Scientist: The target is a peptidoglycan binding-like domain-containing protein from an unclassified Streptomyces, or possibly one domain of it: MSSAAGPVSGARVLSTGSHGGQVKDLQRRLTQINLYTGPTDGRYSTDVADAVHRYQAARGIDEDAGVYGPETRAALESETRRG

The starting binder is an antibody Fv: VH: QVQLQQWGAGLLKPSETLSLTCAVYGGSLSGHGWSWIRQPPGKGLEWIGEIYSSGRAYYNPSLKSRVTMSVDTSKNQFSLKVSSVTAADTAVYFCARRGGIRIKGLVWGKGTTVTVSS VL: QSVLTQPPSASGTPGQRVSISCSGSSSNVGQTGVWWYQQLPGTAPKLLIFFNNQRPSGVPDRFSGSKSGTSASLAISGLRSEDEADYYCAAYDISLGALVFGTGTKVTVL

Here is the predicted structure of the unmutated complex.
Amino acid sequence: MSSAAGPVSGARVLSTGSHGGQVKDLQRRLTQINLYTGPTDGRYSTDVADAVHRYQAARGIDEDAGVYGPETRAALESETRRG
Amino acid sequence: QVQLQQWGAGLLKPSETLSLTCAVYGGSLSGHGWSWIRQPPGKGLEWIGEIYSSGRAYYNPSLKSRVTMSVDTSKNQFSLKVSSVTAADTAVYFCARRGGIRIKGLVWGKGTTVTVSS
Amino acid sequence: QSVLTQPPSASGTPGQRVSISCSGSSSNVGQTGVWWYQQLPGTAPKLLIFFNNQRPSGVPDRFSGSKSGTSASLAISGLRSEDEADYYCAAYDISLGALVFGTGTKVTVL
């Protein structure tokens, strides 16, 4: 799966209650930029939602706060590496 | 095209609770953050906090102990309460929309003047 | 709590260029985007520049923004009498988890 410009095929919107490998990838990317300090356990907790909100605010991304949608994903993937 | 109309009591005594409401026309509460900002007379802007249609709210840490926000999705409205007011809470209070995917900043209401007397 | 520092005033004659600085810290301007708002007397602020240097539809291109390190700048070229207003920068502060505003600059057209 490429991190180049444009939507990533197979990606889904993640929010509180989401789980799995895409959540683990998100947690690792947020850790790379020092916005998340919790476990990389694949569980989208309120701590993950707060980290996503802080990222969105810092980058001026206008998606639902704490919801990892397409614009937030594109921005975060452009500045982080797959873990 | 989204319009914000705000109201609430404009004159309070110390220790009372400030209560303001903002109604949203021409759009939905979902997909956006909904903010309150205040401006004391002759002074700058202070962000109070923001709330989402889910009811999740984020507050300025300096005000967090006295501030509560709420949403009423059936009325397409959001509200601010500030408890235990003092003269320092005298300000114009603005409601605002934090933009969605294509809107990159705040869209402001017209403001409500609140005066806390002695 | 952090506030972004701006000069209290700036002035120019019609046609001149006026610049307004916005000084922040590593927890806000140094890491996040900068927004600029124009507030005409007796009105609510209006978005002028978003994310450092981008203009919303309807904002003239004589308004421009830039950012370097922990500082940002708004420039108004071709100054007009309708530009007489208060101008505020804003940035998200990661340490506070809050939006912070600048101290404001009153622009006077002479």
């Amino acid at each position: 799966m490429s991190s180049a410009a444009g939507p990533v095929s197979g990606a889904r919107v993640l929010s509180t209650g989401s789980h799995g490998g895409q959540v683990k990838d998100l947690q690792r990317r947020l850790t790379q930029i020092n916005l998340y300090t919790g476990p990389t356990d694949g569980r989208y907790s309120t701590d993950v939602a707060d980290a996503v909100h802080r990222y969105q605010a810092a980058r001026g991304i206008d998606e639902d706060a704490g919801v990892y949608g397409p614009e937030t994903r594109a921005a975060l993937e452009s500045e982080t590496r797959r873990g | 095209q989204v319009q914000l109309q705000q109201w609430g009591a404009g004159l309070l005594k110390p220790s009372e609770t400030l209560s303001l409401t903002c109604a949203v026309y021409g759009g939905s509460l979902s997909g956006h953050g909904w903010s309150w900002i205040r401006q004391p007379p002759g002074k700058g802007l202070e962000w109070i906090g923001e709330i989402y249609s889910s009811g999740r709210a984020y507050y300025n840490p300096s005000l967090k102990s006295r501030v509560t926000m709420s949403v009423d999705t059936s009325k397409n409205q959001f509200s601010l309460k500030v408890s235990s007011v003092t003269a320092a809470d005298t300000a114009v209070y603005f409601c605002a929309r934090r933009g969605g995917i294509r809107i990159k900043g705040l869209v402001w209401g017209k403001g409500t003047t609140v005066t806390v007397s002695s | 709590q952090s506030v972004l520092t701006q000069p209290p005033s700036a002035s120019g004659t019609p046609g001149q260029r006026v610049s307004i600085s916005c000084s922040g810290s590593s927890s806000n301007v140094g890491q996040t985007g900068v927004w600029w708002y124009q507030q005409l007397p007796g009105t609510a602020p209006k978005l002028l520049i978003f994310f450092n240097n981008q203009r919303p539809s309807g904002v003239p291109d004589r308004f421009s923004g830039s950012k370097s390190g922990t500082s940002a700048s708004l420039a108004i070229s071709g100054l007009r009498s309708e530009d007489e207003a208060d101008y505020y920068c804003a940035a998200y502060d990661i340490s506070l988890g809050a939006l912070v505003f600048g101290t404001g600059t009153k622009v006077t057209v002479l």

How does it sit on the target?

Colleague: Every structure and every effect on binding here is computed, not measured. Numbering runs sequentially along each chain, with H: and L: marking the binder's heavy and light chains. Unprefixed residues are the target's.

The light chain covers a helix and the loop after it. L:Tyr92 rests on Arg54, Ala57 and Ala58, while L:Thr32 and L:Ile94 also meet Ala58. L:Gly33 and L:Gln31 make backbone hydrogen bonds to Ala58 and Arg59, respectively. L:Phe51 lies against Arg59 and L:Trp35 against Gly60. In the heavy chain, H:Glu50 and H:Tyr58 meet His53, H:Tyr52 covers Ala65, and the H:Gly31 backbone bonds to Asp64.

Scientist: The first trial puts arginine in place of H:Tyr52, the CDR-H2 ring on Ala65. What happens?

Colleague: It comes out behind in the prediction and is dropped. The binder has no reliable placement, but a flexible, charged chain is plausibly a poor substitute for a ring over alanine's methyl group.

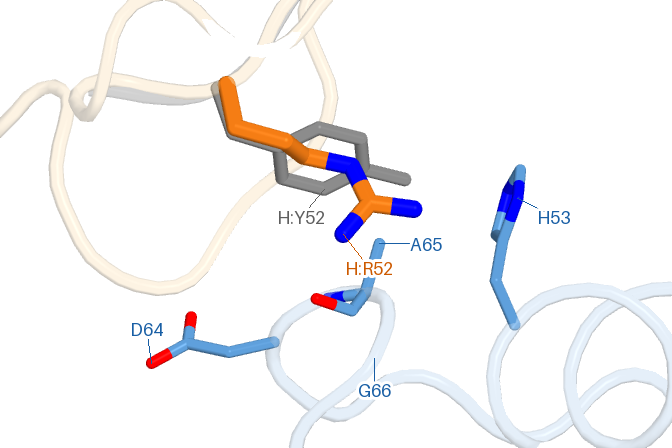
Arginine (orange) in place of H:Tyr52 (gray), overlaid on the earlier pose, with target His53, Asp64, Ala65 and Gly66 in blue. In every panel, a dashed line is a polar contact in that particular model; only those that persist from model to model count as bonds in the text.

Scientist: And leucine in place of H:Glu50, which hydrogen-bonds to His53?

Colleague: The calculation disfavors it, so glutamate stays. The pose is uncertain, though leucine cannot make that bond and may suit a polar neighbor poorly.

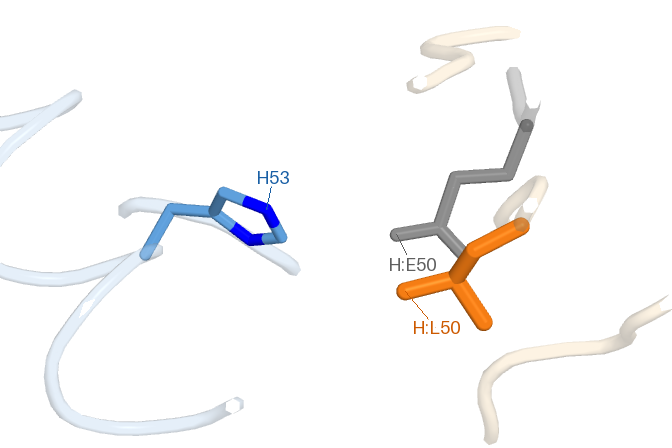
Leucine in place of H:Glu50, with target His53.

Scientist: What about tyrosine in place of L:Leu99, a CDR-L3 residue with no consistent target contact?

Colleague: The modelled interface improves, and this becomes the working design, the base for subsequent mutations. Tyrosine just grazes Ala57. Its longer reach may help, though so light a contact is only a partial explanation.

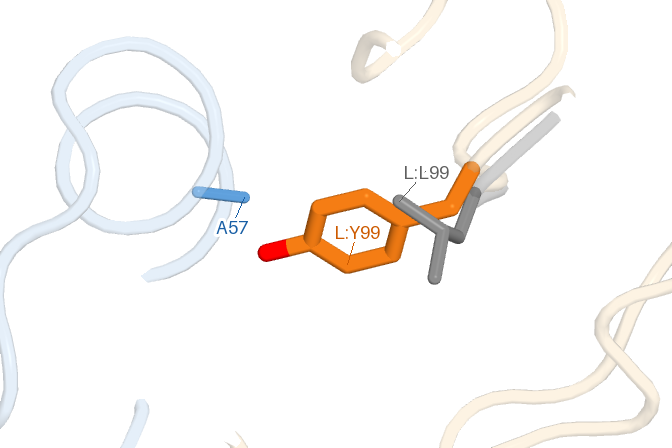
Tyrosine in place of L:Leu99, with target Ala57.

Scientist: In CDR-L1, how does serine fare in place of L:Thr32, which leans on Ala58?

Colleague: It is predicted to strengthen binding and is kept. Serine still touches Ala58 and adds a hydrogen bond to its backbone. Shedding the methyl group probably lets the hydroxyl find a better angle.

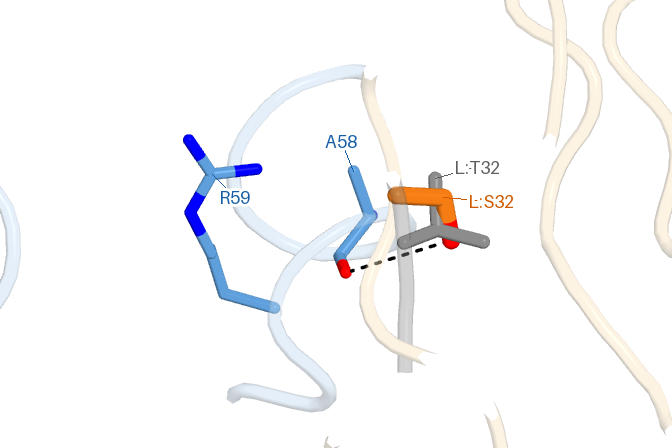
Serine in place of L:Thr32, with target Ala58 and Arg59.

Scientist: What about isoleucine in place of H:Tyr58, which now contacts both His53 and Ala65 from CDR-H2?

Colleague: That falls far behind in the prediction, so tyrosine stays. Isoleucine keeps His53 but loses Ala65, and the binder shifts. A short, branched chain seems unable to span both.

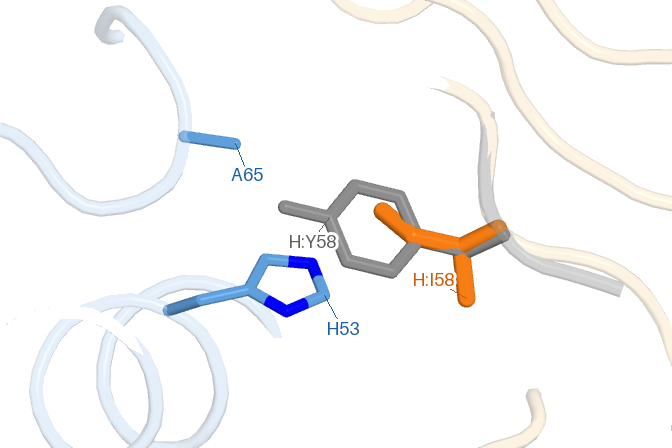
Isoleucine in place of H:Tyr58, with target His53 and Ala65.

Scientist: And asparagine in place of L:Ser32, with its packing and hydrogen bond at Ala58?

Colleague: It is computed to be strongly unfavorable and is discarded. No dependable pose emerges. Perhaps the amide cannot reproduce the small hydroxyl's fit against the backbone.

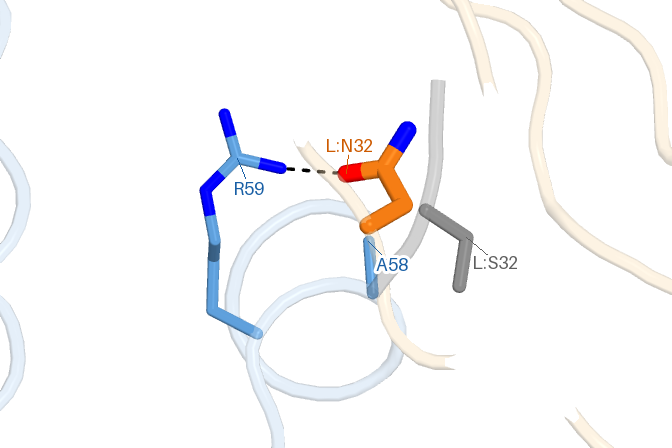
Asparagine in place of L:Ser32, with target Ala58 and Arg59.

Scientist: How about asparagine in place of H:Tyr58, the ring across His53 and Ala65?

Colleague: The modelled interface deteriorates sharply, and the working design stands. Asparagine only brushes His53. With both a greasy and a polar replacement falling short, the ring's breadth is probably what counts.

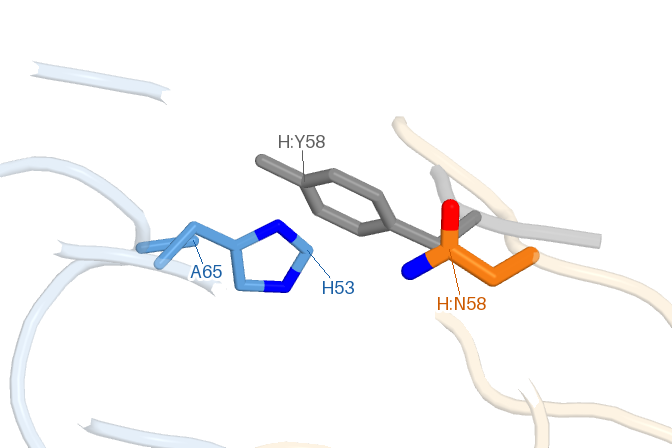
Asparagine in place of H:Tyr58, with target His53 and Ala65.

Scientist: This trial pairs tyrosine in place of H:Gly31, which now skims Asp62, Glu63 and Asp64, with asparagine in place of H:Arg98, which hydrogen-bonds to the Ile61 backbone. The result?

Colleague: The pair is predicted to weaken binding, and neither is kept. Tyrosine skims the same acidic loop, asparagine grazes Asp62, and the H:Gly33 backbone gains a bond to Asp62. Losing the Ile61 bond and a positive charge near those acids could matter, but neither mutation is isolated.

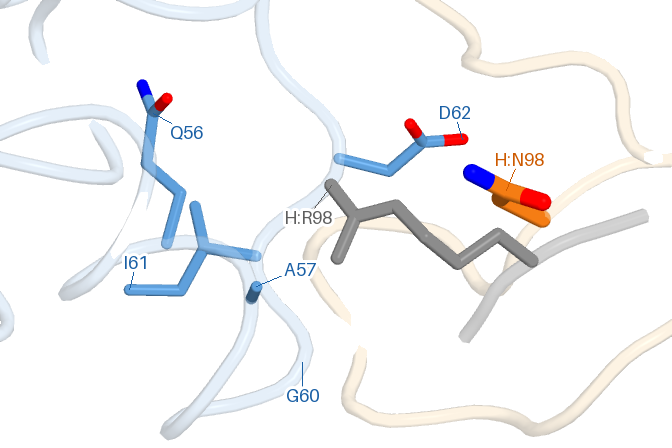
Asparagine in place of H:Arg98, with target Gly60, Ile61 and Asp62.

Scientist: What of phenylalanine in place of H:Tyr52, on Ala65, plus methionine in place of L:Tyr99, which now rests on Ala57 and hydrogen-bonds to its backbone?

Colleague: They come out behind in the prediction, so both tyrosines remain. Phenylalanine contacts Ala65 and His53, whereas methionine finds no lasting partner. I suspect the lost Ala57 contacts, though the effects are entangled.

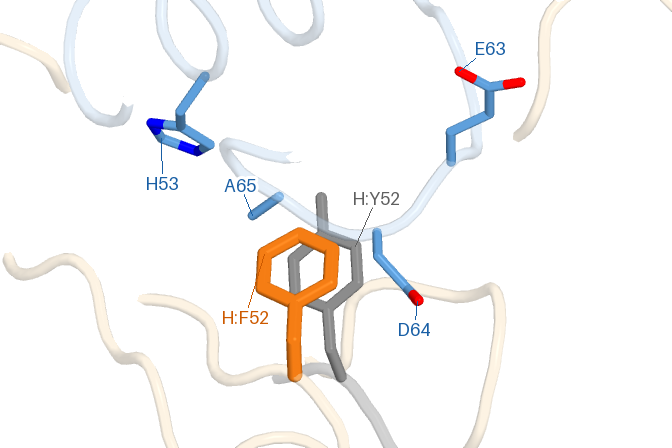
Phenylalanine in place of H:Tyr52, with target His53, Glu63, Asp64 and Ala65.

Scientist: And glycine in place of H:His32, which hydrogen-bonds to Asp62 from CDR-H1, together with leucine in place of L:Tyr99, the partner of Ala57?

Colleague: The calculation strongly disfavors the pair, which is dropped. Neither new residue holds a contact, the binder moves, and H:Tyr52 picks up His53. Leucine already trails tyrosine in the earlier comparison, and glycine may also loosen its loop.

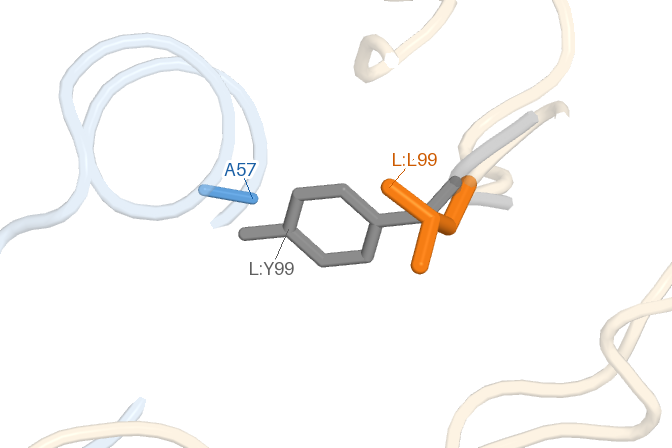
Leucine in place of L:Tyr99, with target Ala57.

Scientist: Suppose we have asparagine in place of H:Tyr58, on His53 and Ala65, and threonine in place of L:Ser32, bonded to Ala58?

Colleague: Predicted binding weakens greatly, so neither is adopted. There is no trustworthy pose to inspect. Each residue is the less favored choice in a single comparison, so both probably contribute.

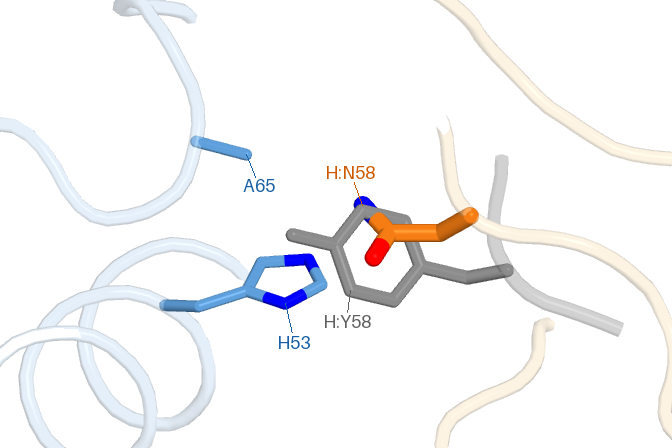
Asparagine in place of H:Tyr58, with target His53 and Ala65.

Scientist: What does tryptophan do in place of L:Tyr92, the CDR-L3 ring over Arg54, Ala57 and Ala58?

Colleague: It is computed to be highly unfavorable, and tyrosine stays. Tryptophan contacts His53, Ala57 and Ala58 and hydrogen-bonds to the Ala57 backbone, while the L:Ser95 backbone gains a bond to Arg54. However, L:Tyr99 loses both its bond and its packing at Ala57. The larger ring apparently displaces a useful neighbor.

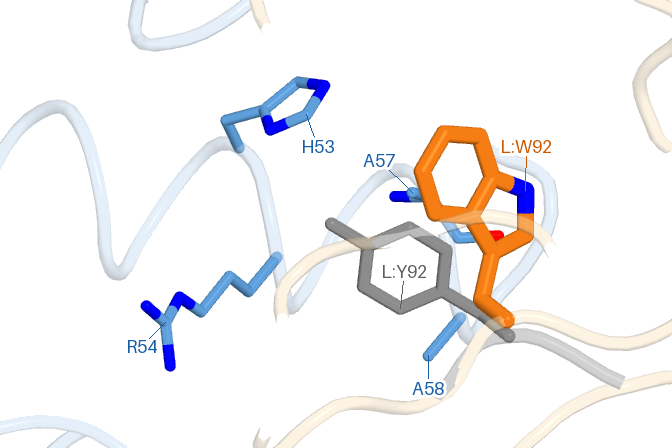
Tryptophan in place of L:Tyr92, with target His53, Arg54, Ala57 and Ala58.

Scientist: And serine in place of H:His32, the hydrogen-bond partner of Asp62?

Colleague: The prediction is essentially unchanged, and the working design keeps histidine. Serine makes no persistent contact, which suggests that this bond contributes little.

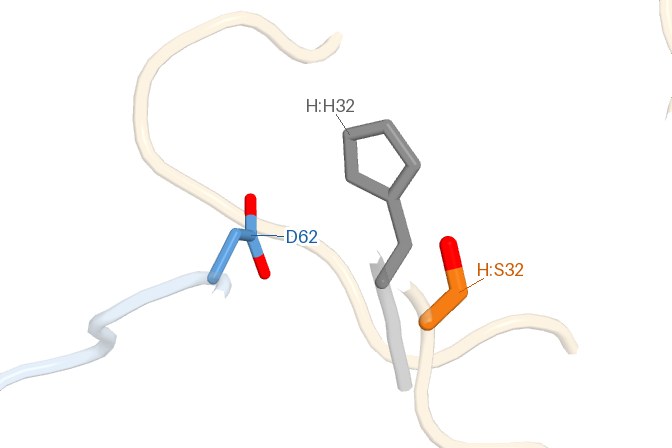
Serine in place of H:His32, with target Asp62.

Scientist: How about tyrosine in place of H:Gly31, lightly touching Asp62 through Asp64, with valine in place of L:Tyr92, on Arg54, Ala57 and Ala58?

Colleague: That lands far behind in the prediction and is set aside. The binder cannot be placed with confidence. Valine may be too short to cover the helix, but the heavy-chain mutation could share the blame.

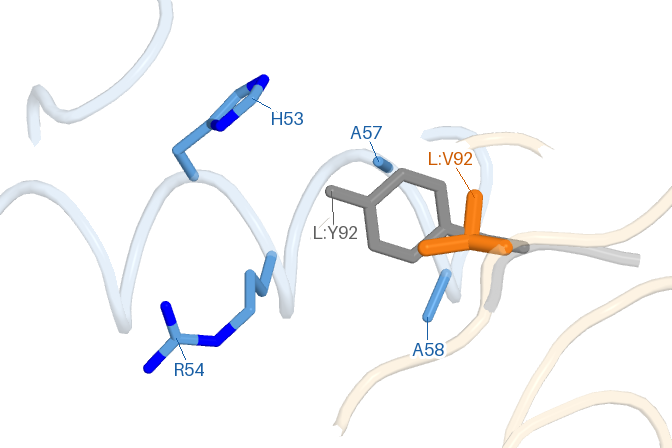
Valine in place of L:Tyr92, with target His53, Arg54, Ala57 and Ala58.

Scientist: What about arginine in place of L:Ser32, which sits against Ala58 and bonds to its backbone?

Colleague: The modelled interface deteriorates, so serine remains. Arginine lies along Ala58 and Arg59 and forms a salt bridge with Glu79, but serine's hydrogen bond disappears, as does the backbone bond from L:Gln31 to Arg59. Taken with threonine and asparagine, this suggests that a small residue lets the loop sit best.

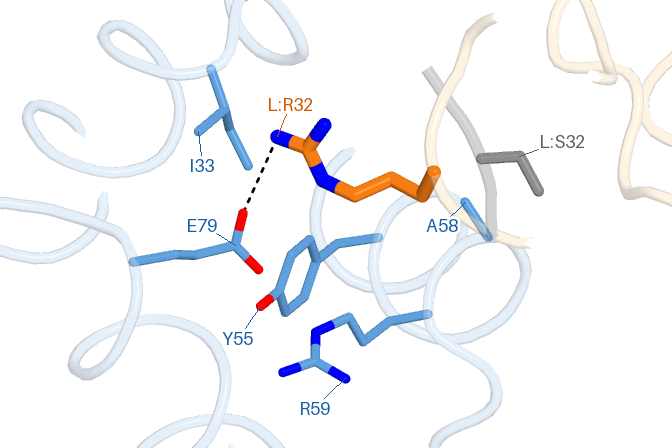
Arginine in place of L:Ser32, with target Ala58, Arg59 and Glu79.

Scientist: Now take arginine in place of H:Ile101, which has no stable contact from CDR-H3, and phenylalanine in place of L:Gln31, whose backbone bonds to Arg59. How do they fare?

Colleague: The calculation favors them, and both enter the working design. Phenylalanine keeps the backbone bond and nestles against the target's Ile33, Leu35, Ala58 and Arg59. Arginine hydrogen-bonds to the Arg59 backbone and pairs its own backbone with that of Gly60, although it brings a positive charge close to Arg59. Covering the hydrophobic patch is an appealing explanation, but either mutation could supply the gain.

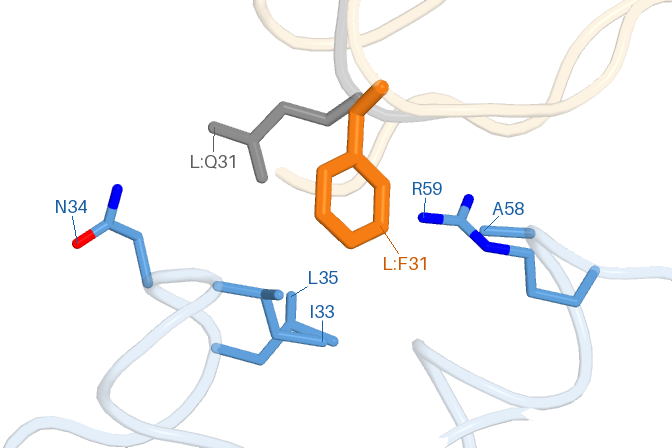
Phenylalanine in place of L:Gln31, with target Ile33, Leu35, Ala58 and Arg59.

Scientist: And phenylalanine in place of H:Tyr52, on Ala65, alongside lysine in place of H:Arg102, whose backbone bonds to Asp62?

Colleague: They come out about level in the prediction and are not carried forward. Phenylalanine still covers Ala65, and lysine trades the Asp62 bond for a salt bridge with Glu71. The tyrosine hydroxyl looks dispensable, unless opposing effects cancel.

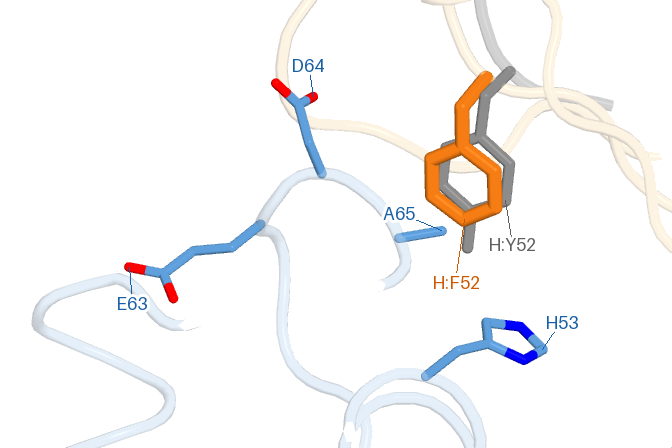
Phenylalanine in place of H:Tyr52, with target His53, Glu63, Asp64 and Ala65.

Scientist: What about serine in place of H:Arg101, bonded to Arg59 and Gly60, with leucine in place of L:Gly33, whose backbone pairs with that of Ala58?

Colleague: Together they come out ahead in the prediction and are kept. Leucine preserves the backbone bond and adds packing against Arg59, while serine has no regular contact. The pose changes, L:Phe51 moves from Arg59 to Gly60, and H:Glu50 loses its bond to His53. The new packing, relief of charge repulsion near Arg59, or both may be responsible.

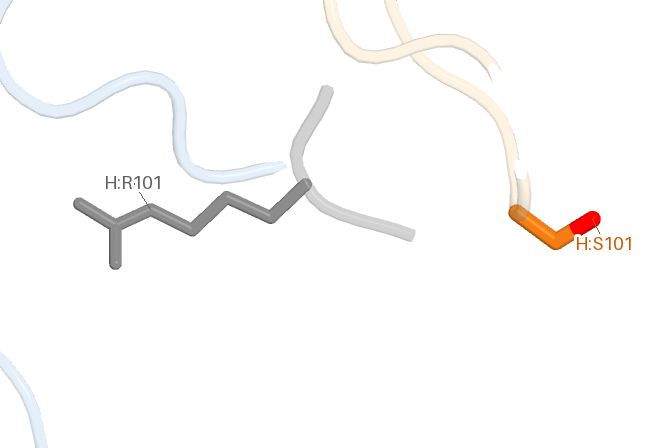
Serine in place of H:Arg101, with the old binder overlaid on the new pose and no target residue near enough to draw.

Scientist: Which design is best overall?

Colleague: That working design, which is far ahead of the start in the prediction and has a confidently modelled interface: VH: QVQLQQWGAGLLKPSETLSLTCAVYGGSLSGHGWSWIRQPPGKGLEWIGEIYSSGRAYYNPSLKSRVTMSVDTSKNQFSLKVSSVTAADTAVYFCARRGGSRIKGLVWGKGTTVTVSS VL: QSVLTQPPSASGTPGQRVSISCSGSSSNVGFSLVWWYQQLPGTAPKLLIFFNNQRPSGVPDRFSGSKSGTSASLAISGLRSEDEADYYCAAYDISLGAYVFGTGTKVTVL

It differs from the start by H:Ser101, L:Phe31, L:Ser32, L:Leu33 and L:Tyr99.

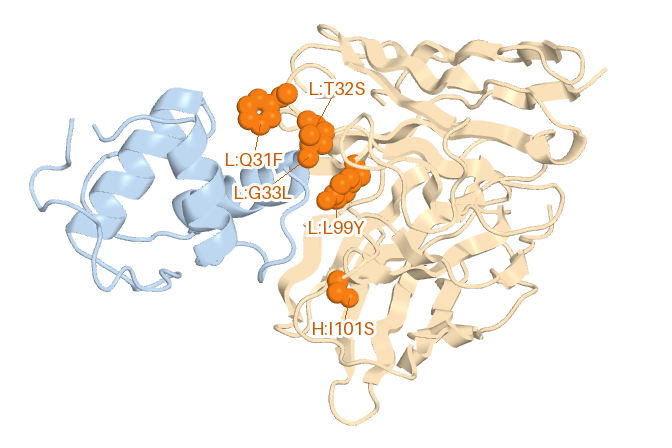
The whole final complex, with the target pale blue, the binder pale orange and side chains that differ from the start as orange spheres.

Scientist: So what does this target want from a binder?

Colleague: The predictions favor close coverage of the helix around Ala57, Ala58 and Arg59, largely by the light chain. In CDR-L1, that means backbone hydrogen bonds from L:Phe31 and L:Leu33, with the ring reaching the target's Ile33 and Leu35 and the leucine lying on Arg59, though neither side chain is tested alone. Between them, small L:Ser32 is preferred, even though it retains only its packing in the final pose. CDR-L3 does best with L:Tyr92 and L:Tyr99 sharing Ala57. In the heavy chain, the calculation favors aromatic rings at H:Tyr52 and H:Tyr58, over Ala65 and His53.

The predictions argue against enlarging L:Ser32 or L:Tyr92, shortening H:Tyr58, and putting arginine in place of H:Tyr52 or leucine in place of H:Glu50. An added salt bridge or hydrogen bond does not appear to pay when it costs a neighboring residue its hold on the helix.